Interviewer: A glutamate on one target helix, hydrogen bonded to the backbone of an antibody loop, marks this site. The target is a Rho termination factor N-terminal domain-containing protein from Clostridium: MYKLQKLNVIKIVDNENSKEKLILQGFEVIENTDGEAVKYNKLTVDKLKELAKEKGLENYSNMKKEELIAALKELDNAE

The starting binder is an antibody Fv: VH: EVQLVESGAEVVKPGASVKMSCKASGYNITKYGMHWIKQTPGQGLEWIGAINFSNGKTSYTQKFKVKATLTSDKSSSTAYMQLSSLTSEDSAVYFCARIDIGMGGSMAYWGQGTSVTVSS VL: DIVMTQSPASLTVSLGQRATISCRASKSVISQGVSYLHWYQQRPGQPPKLLIYLASRLASGVPARFNGSGSGTDFTLNIHPVEEEDAATYYCQHSEERPYTFGSGTKLEIK

Predicted structure:
Amino acid sequence: MYKLQKLNVIKIVDNENSKEKLILQGFEVIENTDGEAVKYNKLTVDKLKELAKEKGLENYSNMKKEELIAALKELDNAE
Amino acid sequence: EVQLVESGAEVVKPGASVKMSCKASGYNITKYGMHWIKQTPGQGLEWIGAINFSNGKTSYTQKFKVKATLTSDKSSSTAYMQLSSLTSEDSAVYFCARIDIGMGGSMAYWGQGTSVTVSS
Amino acid sequence: DIVMTQSPASLTVSLGQRATISCRASKSVISQGVSYLHWYQQRPGQPPKLLIYLASRLASGVPARFNGSGSGTDFTLNIHPVEEEDAATYYCQHSEERPYTFGSGTKLEIK
Repeated sequence: MYKLQKLNVIKIVDNENSKEKLILQGFEVIENTDGEAVKYNKLTVDKLKELAKEKGLENYSNMKKEELIAALKELDNAE
Repeated sequence: EVQLVESGAEVVKPGASVKMSCKASGYNITKYGMHWIKQTPGQGLEWIGAINFSNGKTSYTQKFKVKATLTSDKSSSTAYMQLSSLTSEDSAVYFCARIDIGMGGSMAYWGQGTSVTVSS
Repeated sequence: DIVMTQSPASLTVSLGQRATISCRASKSVISQGVSYLHWYQQRPGQPPKLLIYLASRLASGVPARFNGSGSGTDFTLNIHPVEEEDAATYYCQHSEERPYTFGSGTKLEIK
């Protein structure tokens, strides 16, 4: 399953052909088959905060977008 | 309050090994890694590597992969670094440091440093 | 490894004037729109102290006369107005990928 975004429009598709059609129309993939974000910088602050909460980050509500992206990268790279 | 307290200065002979410690307090150590940095007048600051307290996983700058061994003990909240086969090039101040999440891998907290002098 | 090049190696600035320190990365330190470049101050006998993170953000308790700017490979630390307590060595550091690396440092003296 893929989630794609163009400006404020979000579409969800479950196959490669539909994903490729939307990309040709200017949409960008923001979540892949596993439901993980493909590119954090393309997500809204609200979505980034949602992901931070799911990963157990504290004090995320006061973070700016850059800080949220950095925190998620740090959590993804925690060994 | 976050505190990192390092072990005392060491004077050692070439070819020996030394093991230094960094005791962490004031936070949940399983949520953060411990980073180690070498400082010399000639080479400035060098990132040695980091260890994850929760699973013991390490990463190193290639130069230090054989020289340094990072370990940790969750029960004592202490990270350790052992340097082996010491030479005069290993004489330096060694810092432990911790990142703060959301600050991009910048090191917000530092120990006071452990001075190592390799002398024949 | 990403090489961090600082300039100048040292500078002397009159009290109240502007100090400008440059840091250049051998490879872009941007990932997903975020610049992973940080600045530290170190006084003799002390550990480094974080001043600026993510290129331009002030660390807690750091006065506003410290200003970080730049993106990608070229970054600047400005100190204005310079005060007596700013006499120290300044280092840039990137964290875009491991290993993290530091610049060679810039020694600031106040006259």

How do they meet?

Designer: Every structure and outcome here is computed, with no binding measurements behind it. Numbering runs sequentially along each chain, without an antibody scheme. The glutamate is target Glu74, held by heavy-chain Gly102, Gly104 and Gly105 in CDR-H3. The light chain covers target Lys39 to Asn41 and the helical face from Glu66 to Lys73. This design is our initial reference.

Interviewer: What comes of heavy-chain p.Asp100Glu with light-chain p.Ser31Asp and p.Tyr100Phe?

Designer: Predicted affinity is higher, and this variant becomes the reference. In CDR-L1, Asp31 forms a salt bridge with target Lys73, which serine only grazed. Heavy-chain position 100 still just brushes target Glu74, and light-chain position 100 has no lasting contact. The charge pair may help, but the mutations arrive together, so none can take the credit.

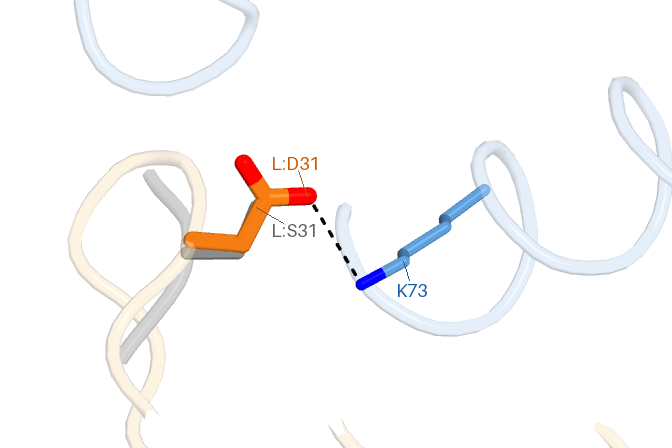
Light-chain p.Ser31Asp beside target Lys73, with the old side chain gray, the new one orange and the target blue. Here and below, any dashes link polar atoms that lie close in one sampled model; the text counts only contacts that most of the models share.

Interviewer: And light-chain p.Gly33Asn?

Designer: Predicted affinity is about the same, so the reference stays. Either CDR-L1 residue only skims target Asn41 and Glu66. Light-chain Arg57 gains a salt bridge to target Glu66, without evident benefit.

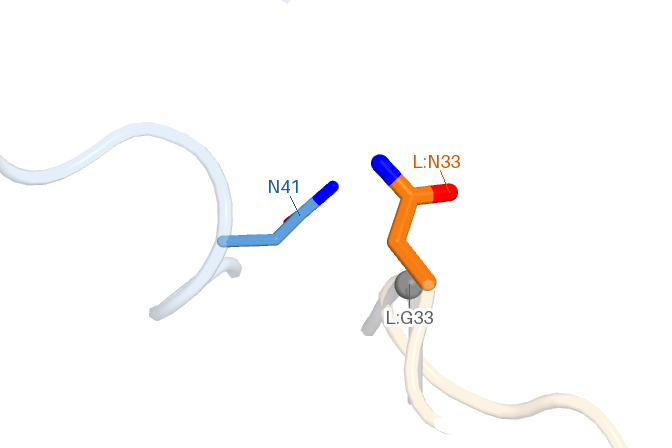
Light-chain p.Gly33Asn near target Asn41.

Interviewer: What about heavy-chain p.Gly105Leu?

Designer: It leaves predicted affinity essentially unchanged and is not kept. Leucine preserves the backbone hydrogen bond to target Glu74 and adds packing there, while light-chain Tyr36 and Glu96 lose contacts with target Lys73. The gain and losses may cancel.

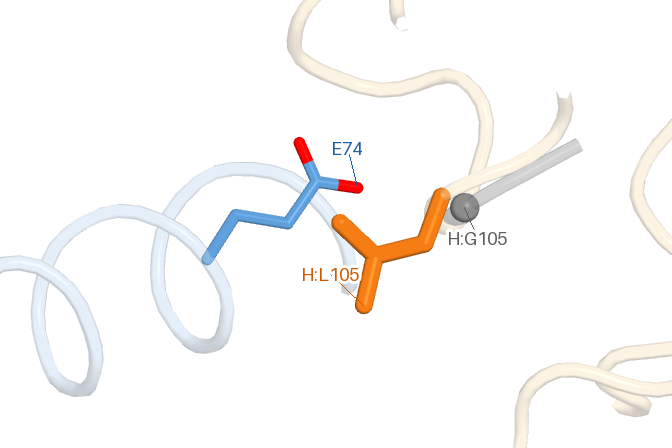
Heavy-chain p.Gly105Leu with target Glu74.

Interviewer: How does heavy-chain p.Ile101Tyr fare, in the same loop?

Designer: It gives higher predicted affinity and joins the reference. Isoleucine lay against target Leu57 and Ala71; tyrosine reaches Leu57, Glu74 and Leu75. Its broad ring plausibly covers the hydrophobic leucines better. Light-chain Arg57 also switches its salt bridge from target Glu67 to Glu66, and light-chain Leu54 loses its packing against Glu66.

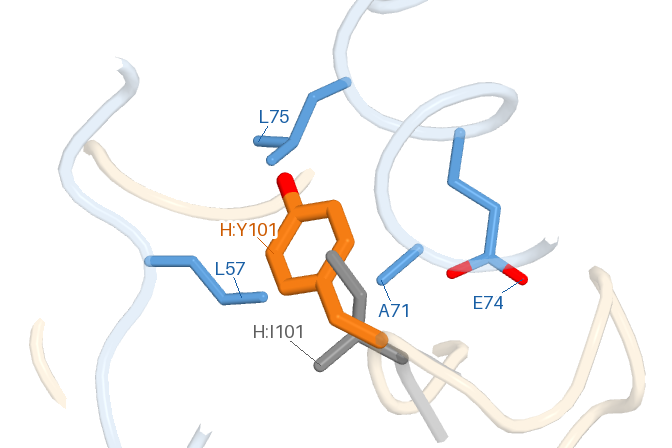
Heavy-chain p.Ile101Tyr among target Leu57, Ala71, Glu74 and Leu75.

Interviewer: Take heavy-chain p.Tyr101Phe and p.Gly102Asp with light-chain p.Arg57Met.

Designer: Predicted affinity is far lower, so the reference stands. Phenylalanine trades target Leu57 for Ala78. Aspartate meets target Met63 and gives up glycine's backbone bond to Glu74, which heavy-chain Gly105 also loses. In CDR-L2, uncharged methionine cannot keep the salt bridge to target Glu66. Any of these could contribute.

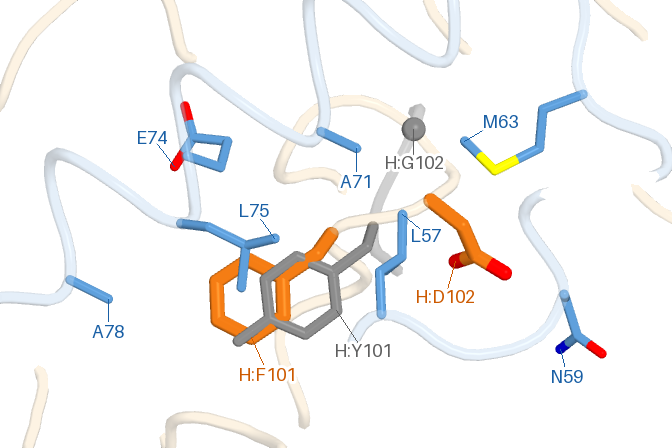
Heavy-chain p.Tyr101Phe and p.Gly102Asp with target residues including Leu57, Met63, Glu74 and Ala78.

Interviewer: What does light-chain p.Gly33Asn do on the present reference?

Designer: Predicted affinity again hardly moves, and glycine stays. Contact with target Asn41 and Glu66 remains marginal, suggesting that this position contributes little.

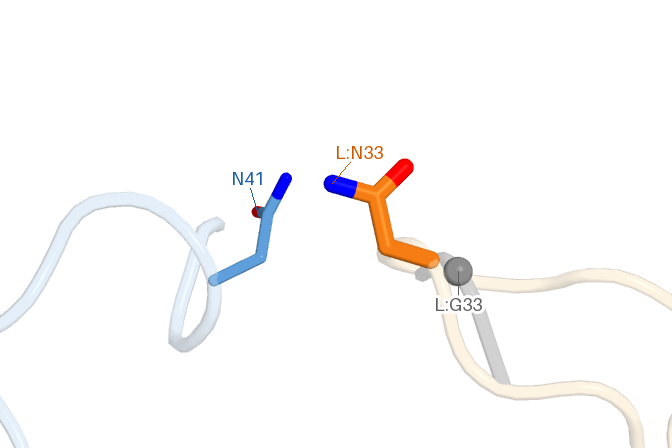
Light-chain p.Gly33Asn alongside target Asn41.

Interviewer: And heavy-chain p.Ile99Trp and p.Gly102Gln, plus light-chain p.Arg57Lys?

Designer: This variant has much lower predicted affinity and is dropped. In the reference, heavy-chain Ile99 and Gly102 engage target Glu74, and light-chain Arg57 pairs with target Glu66. The variant cannot be placed reliably, so its contacts are unknown. Crowding in CDR-H3 is only a guess.

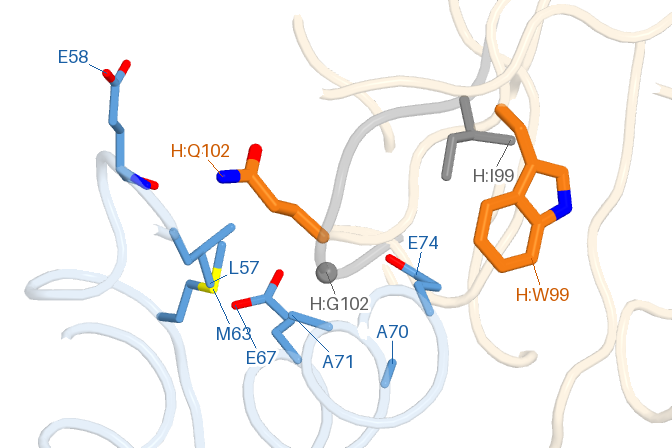
Heavy-chain p.Gly102Gln and p.Ile99Trp, overlaid on the reference pose near target Met63, Glu67 and Glu74.

Interviewer: What happens with heavy-chain p.Glu100Met?

Designer: Predicted affinity holds level, and the reference keeps glutamate. Both side chains scarcely reach target Glu74, so charge at this CDR-H3 position seems unimportant.

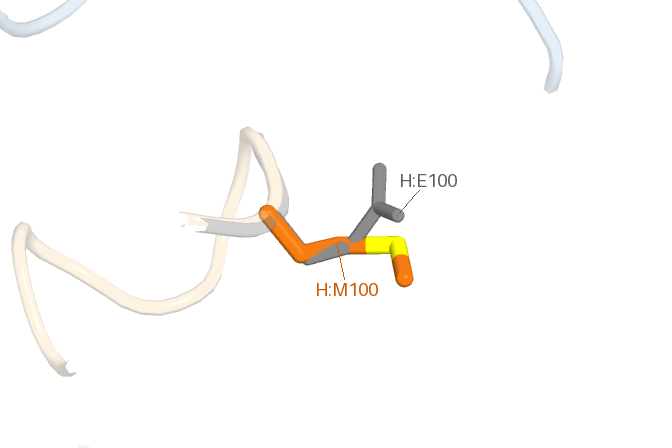
Heavy-chain p.Glu100Met, with no target residue near enough to draw.

Interviewer: And heavy-chain p.Gly105Ala?

Designer: Predicted affinity is higher, making this the new reference. Alanine retains the backbone bond to target Glu74 and rests against Glu79, the last residue of the target sequence. Heavy-chain His35 now hydrogen bonds to the backbone of Glu79, heavy-chain Ile99 packs against that residue, and heavy-chain Met103 adds a backbone bond to Glu74. Light-chain Glu96 loses a salt bridge to target Lys73. A methyl group may steady the loop while leaving room for the target's tail, which the bulkier leucine did not engage.

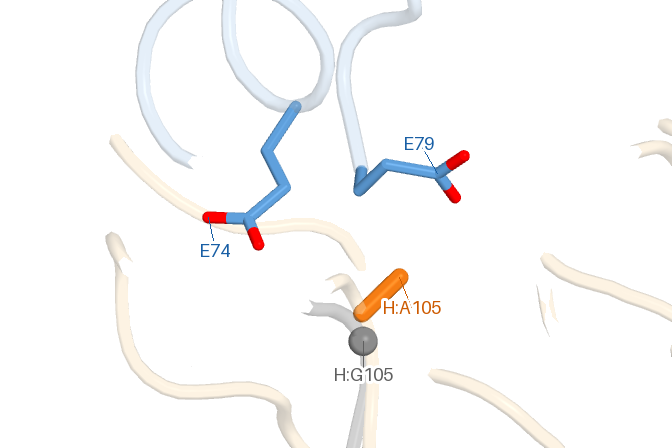
Heavy-chain p.Gly105Ala with target Glu74 and Glu79.

Interviewer: What about heavy-chain p.Ala105Lys?

Designer: Predicted affinity drops sharply, so alanine remains. Lysine keeps the backbone bond but leans on target Glu74 instead of Glu79. The contacts just gained by heavy-chain His35, Ile99 and Met103 vanish, though heavy-chain Asn52 gains a bond to the backbone of target Ala78. Even between glutamates, small size appears to matter more than positive charge.

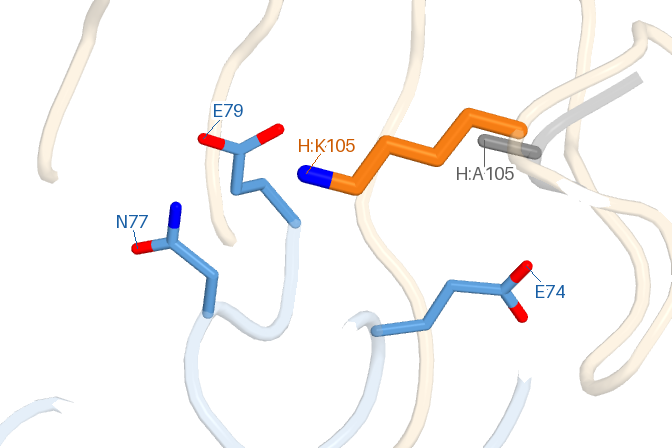
Heavy-chain p.Ala105Lys near target Glu74, Asn77 and Glu79.

Interviewer: How does light-chain p.Tyr36Phe compare?

Designer: Predicted affinity is similar, and tyrosine stays. Both rings sit against target Ala70 and Lys73, and light-chain Gln32 adds contact with target Ile69. The hydroxyl at this CDR-L1 position looks dispensable.

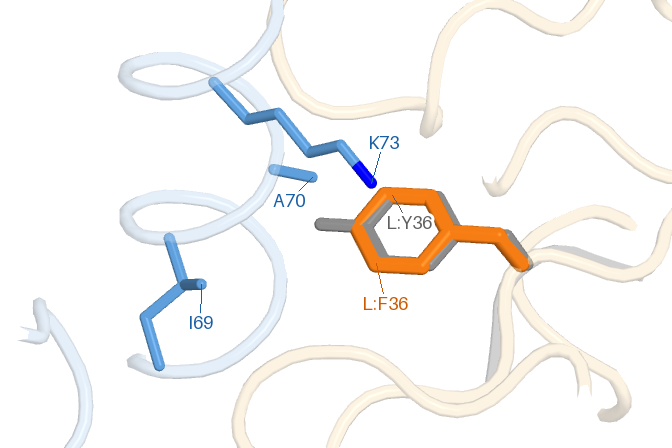
Light-chain p.Tyr36Phe beside target Ile69, Ala70 and Lys73.

Interviewer: And the reversion, light-chain p.Asp31Ser?

Designer: It makes no clear difference to predicted affinity, so aspartate carries on. Serine loses the salt bridge to target Lys73, but light-chain Glu96 regains its own. Apparently either acid can partner that lysine.

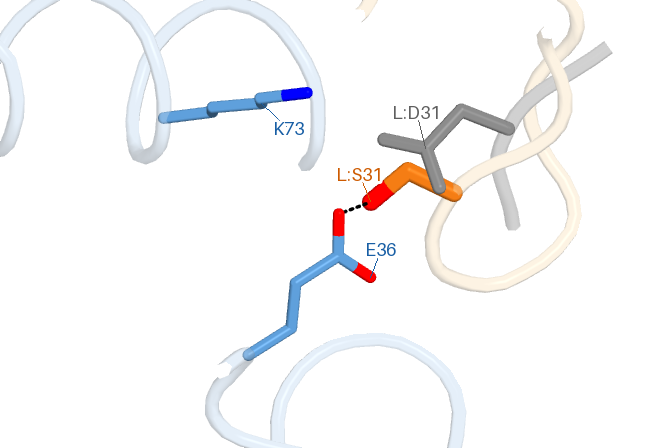
Light-chain p.Asp31Ser with target Glu36 and Lys73.

Interviewer: What follows from heavy-chain p.Asn52Ile and p.Gly102Gln with light-chain p.Arg57Thr?

Designer: Lower predicted affinity, and none is kept. Position 52, in CDR-H2, stays at the fringe of target Ala78. Glutamine packs against target Met63 and Glu67 but forfeits the backbone bond to Glu74, while threonine loses the salt bridge to target Glu66. Heavy-chain contacts with target Glu79 also go, including a backbone bond from Gly33. New ones with target Ala71 and Glu74 apparently fail to compensate.

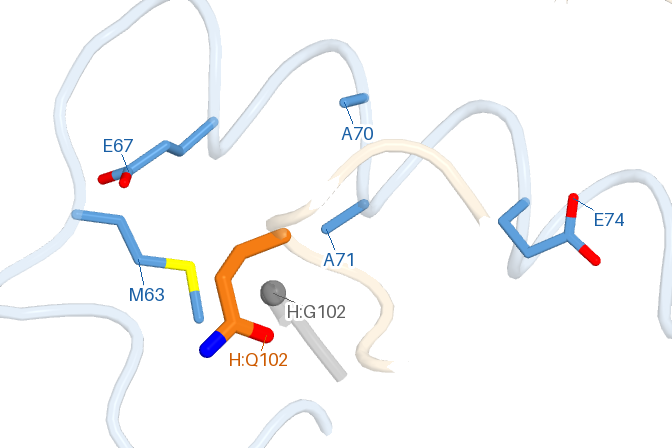
Heavy-chain p.Gly102Gln among target Met63, Glu67, Ala70, Ala71 and Glu74.

Interviewer: Consider heavy-chain p.Ala105Asn with light-chain p.Leu54Met and p.Arg98Tyr.

Designer: Predicted affinity comes out far lower, leaving the reference in place. Asparagine shifts its packing from target Glu79 to Glu74, and tyrosine removes the CDR-L3 salt bridge to Glu79. Heavy-chain Gly33, His35 and Ile99 release that residue too. Methionine, in CDR-L2, touches target Glu66 rather than Glu67 and Ala70. Losing the tail is a plausible cause, though no single mutation can be blamed.

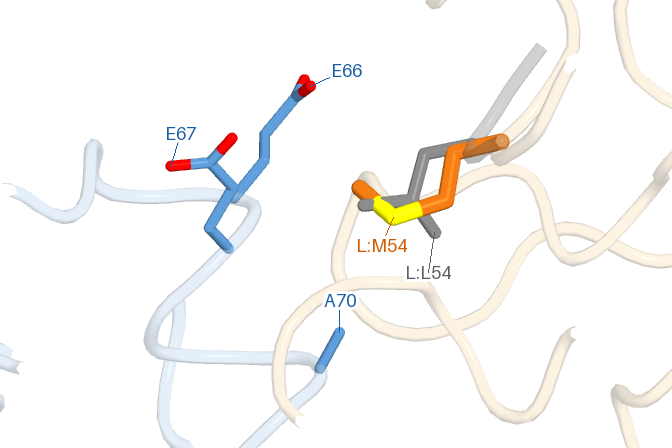
Light-chain p.Leu54Met near target Glu66, Glu67 and Ala70.

Interviewer: And heavy-chain p.Glu100Thr and p.Tyr101Leu with light-chain p.Gln32Tyr?

Designer: Together they give much lower predicted affinity and are set aside. No dependable arrangement emerges, so new contacts cannot explain it. The variant does remove the ring covering target Leu57 and Leu75, and the CDR-L1 amide that hydrogen bonds to the backbone of target Tyr40 and Asn41.

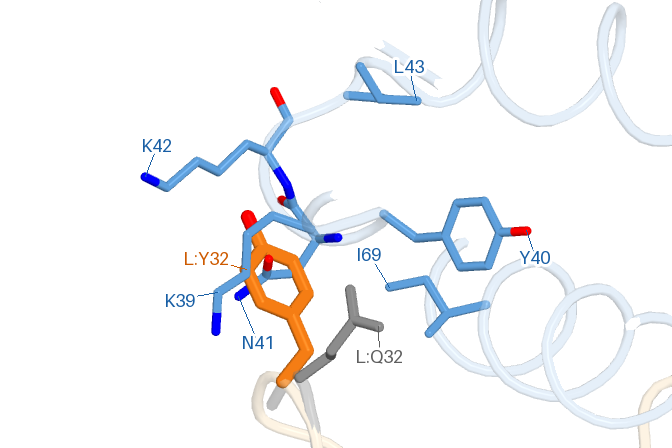
Light-chain p.Gln32Tyr, overlaid on the reference pose near target Lys39, Tyr40 and Asn41.

Interviewer: What about heavy-chain p.Gly33Tyr and p.Ala105Lys with light-chain p.Arg98Gln?

Designer: Predicted affinity is far below that of the reference, which stays. All the original residues engage target Glu79, and none of their replacements does; the CDR-H1 tyrosine meets target Ala78 instead. Lysine alone already causes a large drop, so the cost of the others is unclear.

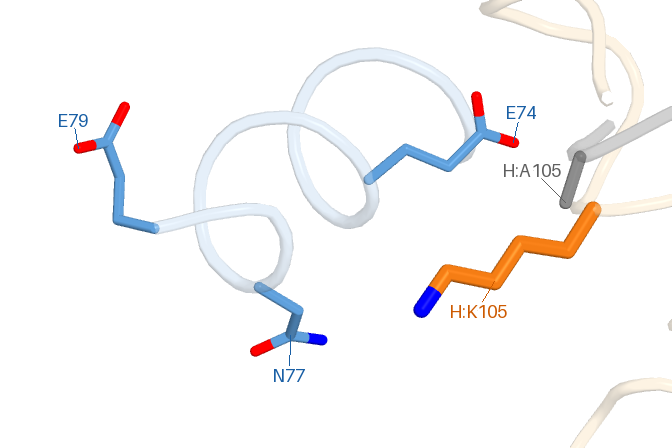
Heavy-chain p.Ala105Lys beside target Glu74, Asn77 and Glu79.

Interviewer: How does heavy-chain p.Gly104Met fare?

Designer: This mutation alone makes predicted affinity far lower, and it is rejected. Glycine bonds to target Glu74 through its backbone, whereas the variant has no trustworthy placement. The loop may need glycine's flexibility, or lack room for a long side chain against the helix.

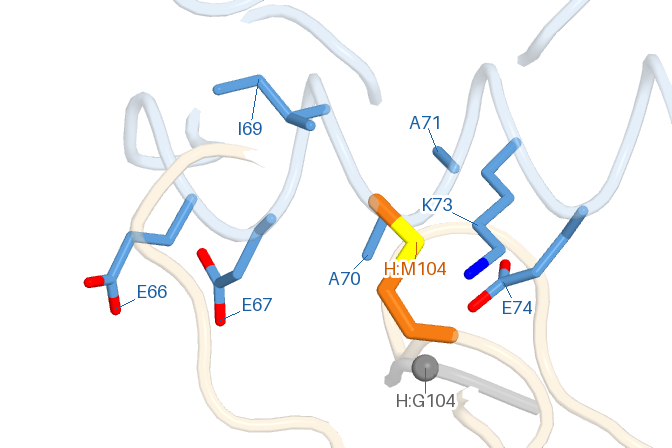
Heavy-chain p.Gly104Met, overlaid on the reference pose near target Ala70, Lys73 and Glu74.

Interviewer: And heavy-chain p.Ile99Arg?

Designer: Predicted affinity is lower, so isoleucine stays. Arginine leaves target Glu79 to form a salt bridge with Glu74, and light-chain Glu96 gains one with target Lys73. However, heavy-chain Gly33 and His35 lose their bonds to Glu79, and heavy-chain Met103 its bond to Glu74. The new charge pairs seem worth less than the network they displace.

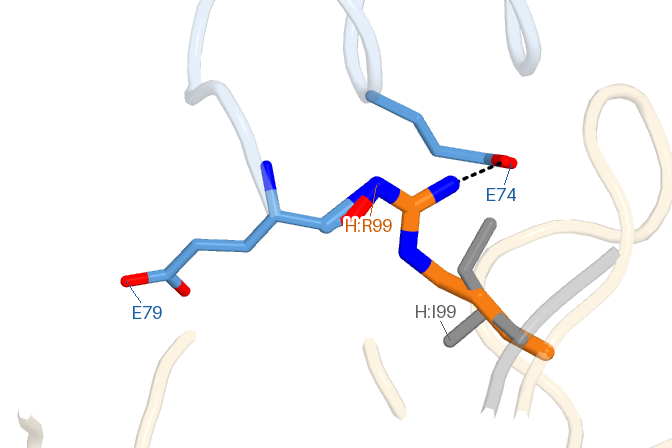
Heavy-chain p.Ile99Arg with target Glu74 and Glu79.

Interviewer: Which design is best overall?

Designer: The one carrying heavy-chain p.Asp100Glu, p.Ile101Tyr and p.Gly105Ala with light-chain p.Ser31Asp and p.Tyr100Phe. Its predicted affinity is far higher than at the start, and its interface is modelled with confidence. Its sequence is: VH: EVQLVESGAEVVKPGASVKMSCKASGYNITKYGMHWIKQTPGQGLEWIGAINFSNGKTSYTQKFKVKATLTSDKSSSTAYMQLSSLTSEDSAVYFCARIEYGMGASMAYWGQGTSVTVSS VL: DIVMTQSPASLTVSLGQRATISCRASKSVIDQGVSYLHWYQQRPGQPPKLLIYLASRLASGVPARFNGSGSGTDFTLNIHPVEEEDAATYYCQHSEERPFTFGSGTKLEIK

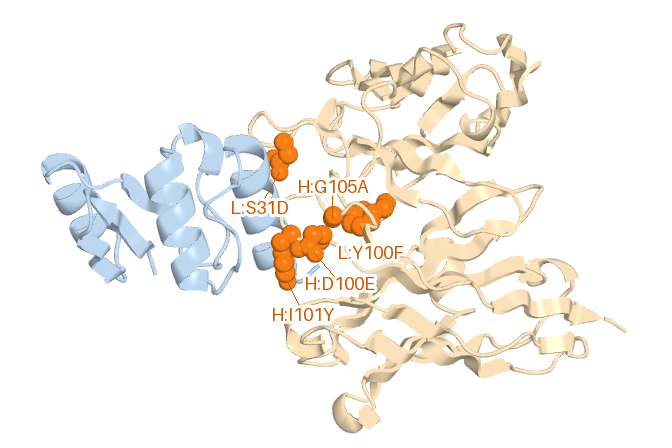
The whole final complex, with the target pale blue, the binder pale orange and side chains that differ from the start as orange spheres.

Interviewer: So what does this target want from a binder?

Designer: The predictions favor a CDR-H3 that holds target Glu74 through the backbone of heavy-chain residues 102 to 105, with glycine at 104, alanine at 105 and probably glycine at 102, which changes only alongside other mutations. Heavy-chain 101 prefers tyrosine to isoleucine against target Leu57 and Leu75. Target Glu79 is best kept among heavy-chain Gly33, His35, Ile99 and Ala105 and light-chain Arg98.

On the light chain, the favored design offers an aromatic ring at 36, an acid within reach of target Lys73, Gln32 against the target backbone and Arg57 beside the helix's glutamates, though the last two are never varied alone. Light-chain 33 and heavy-chain 100 tolerate the single mutations seen here. The predictions argue against long side chains at heavy-chain 104 and 105, and against adding positive charge near target Glu74 at the expense of the hold on Glu79.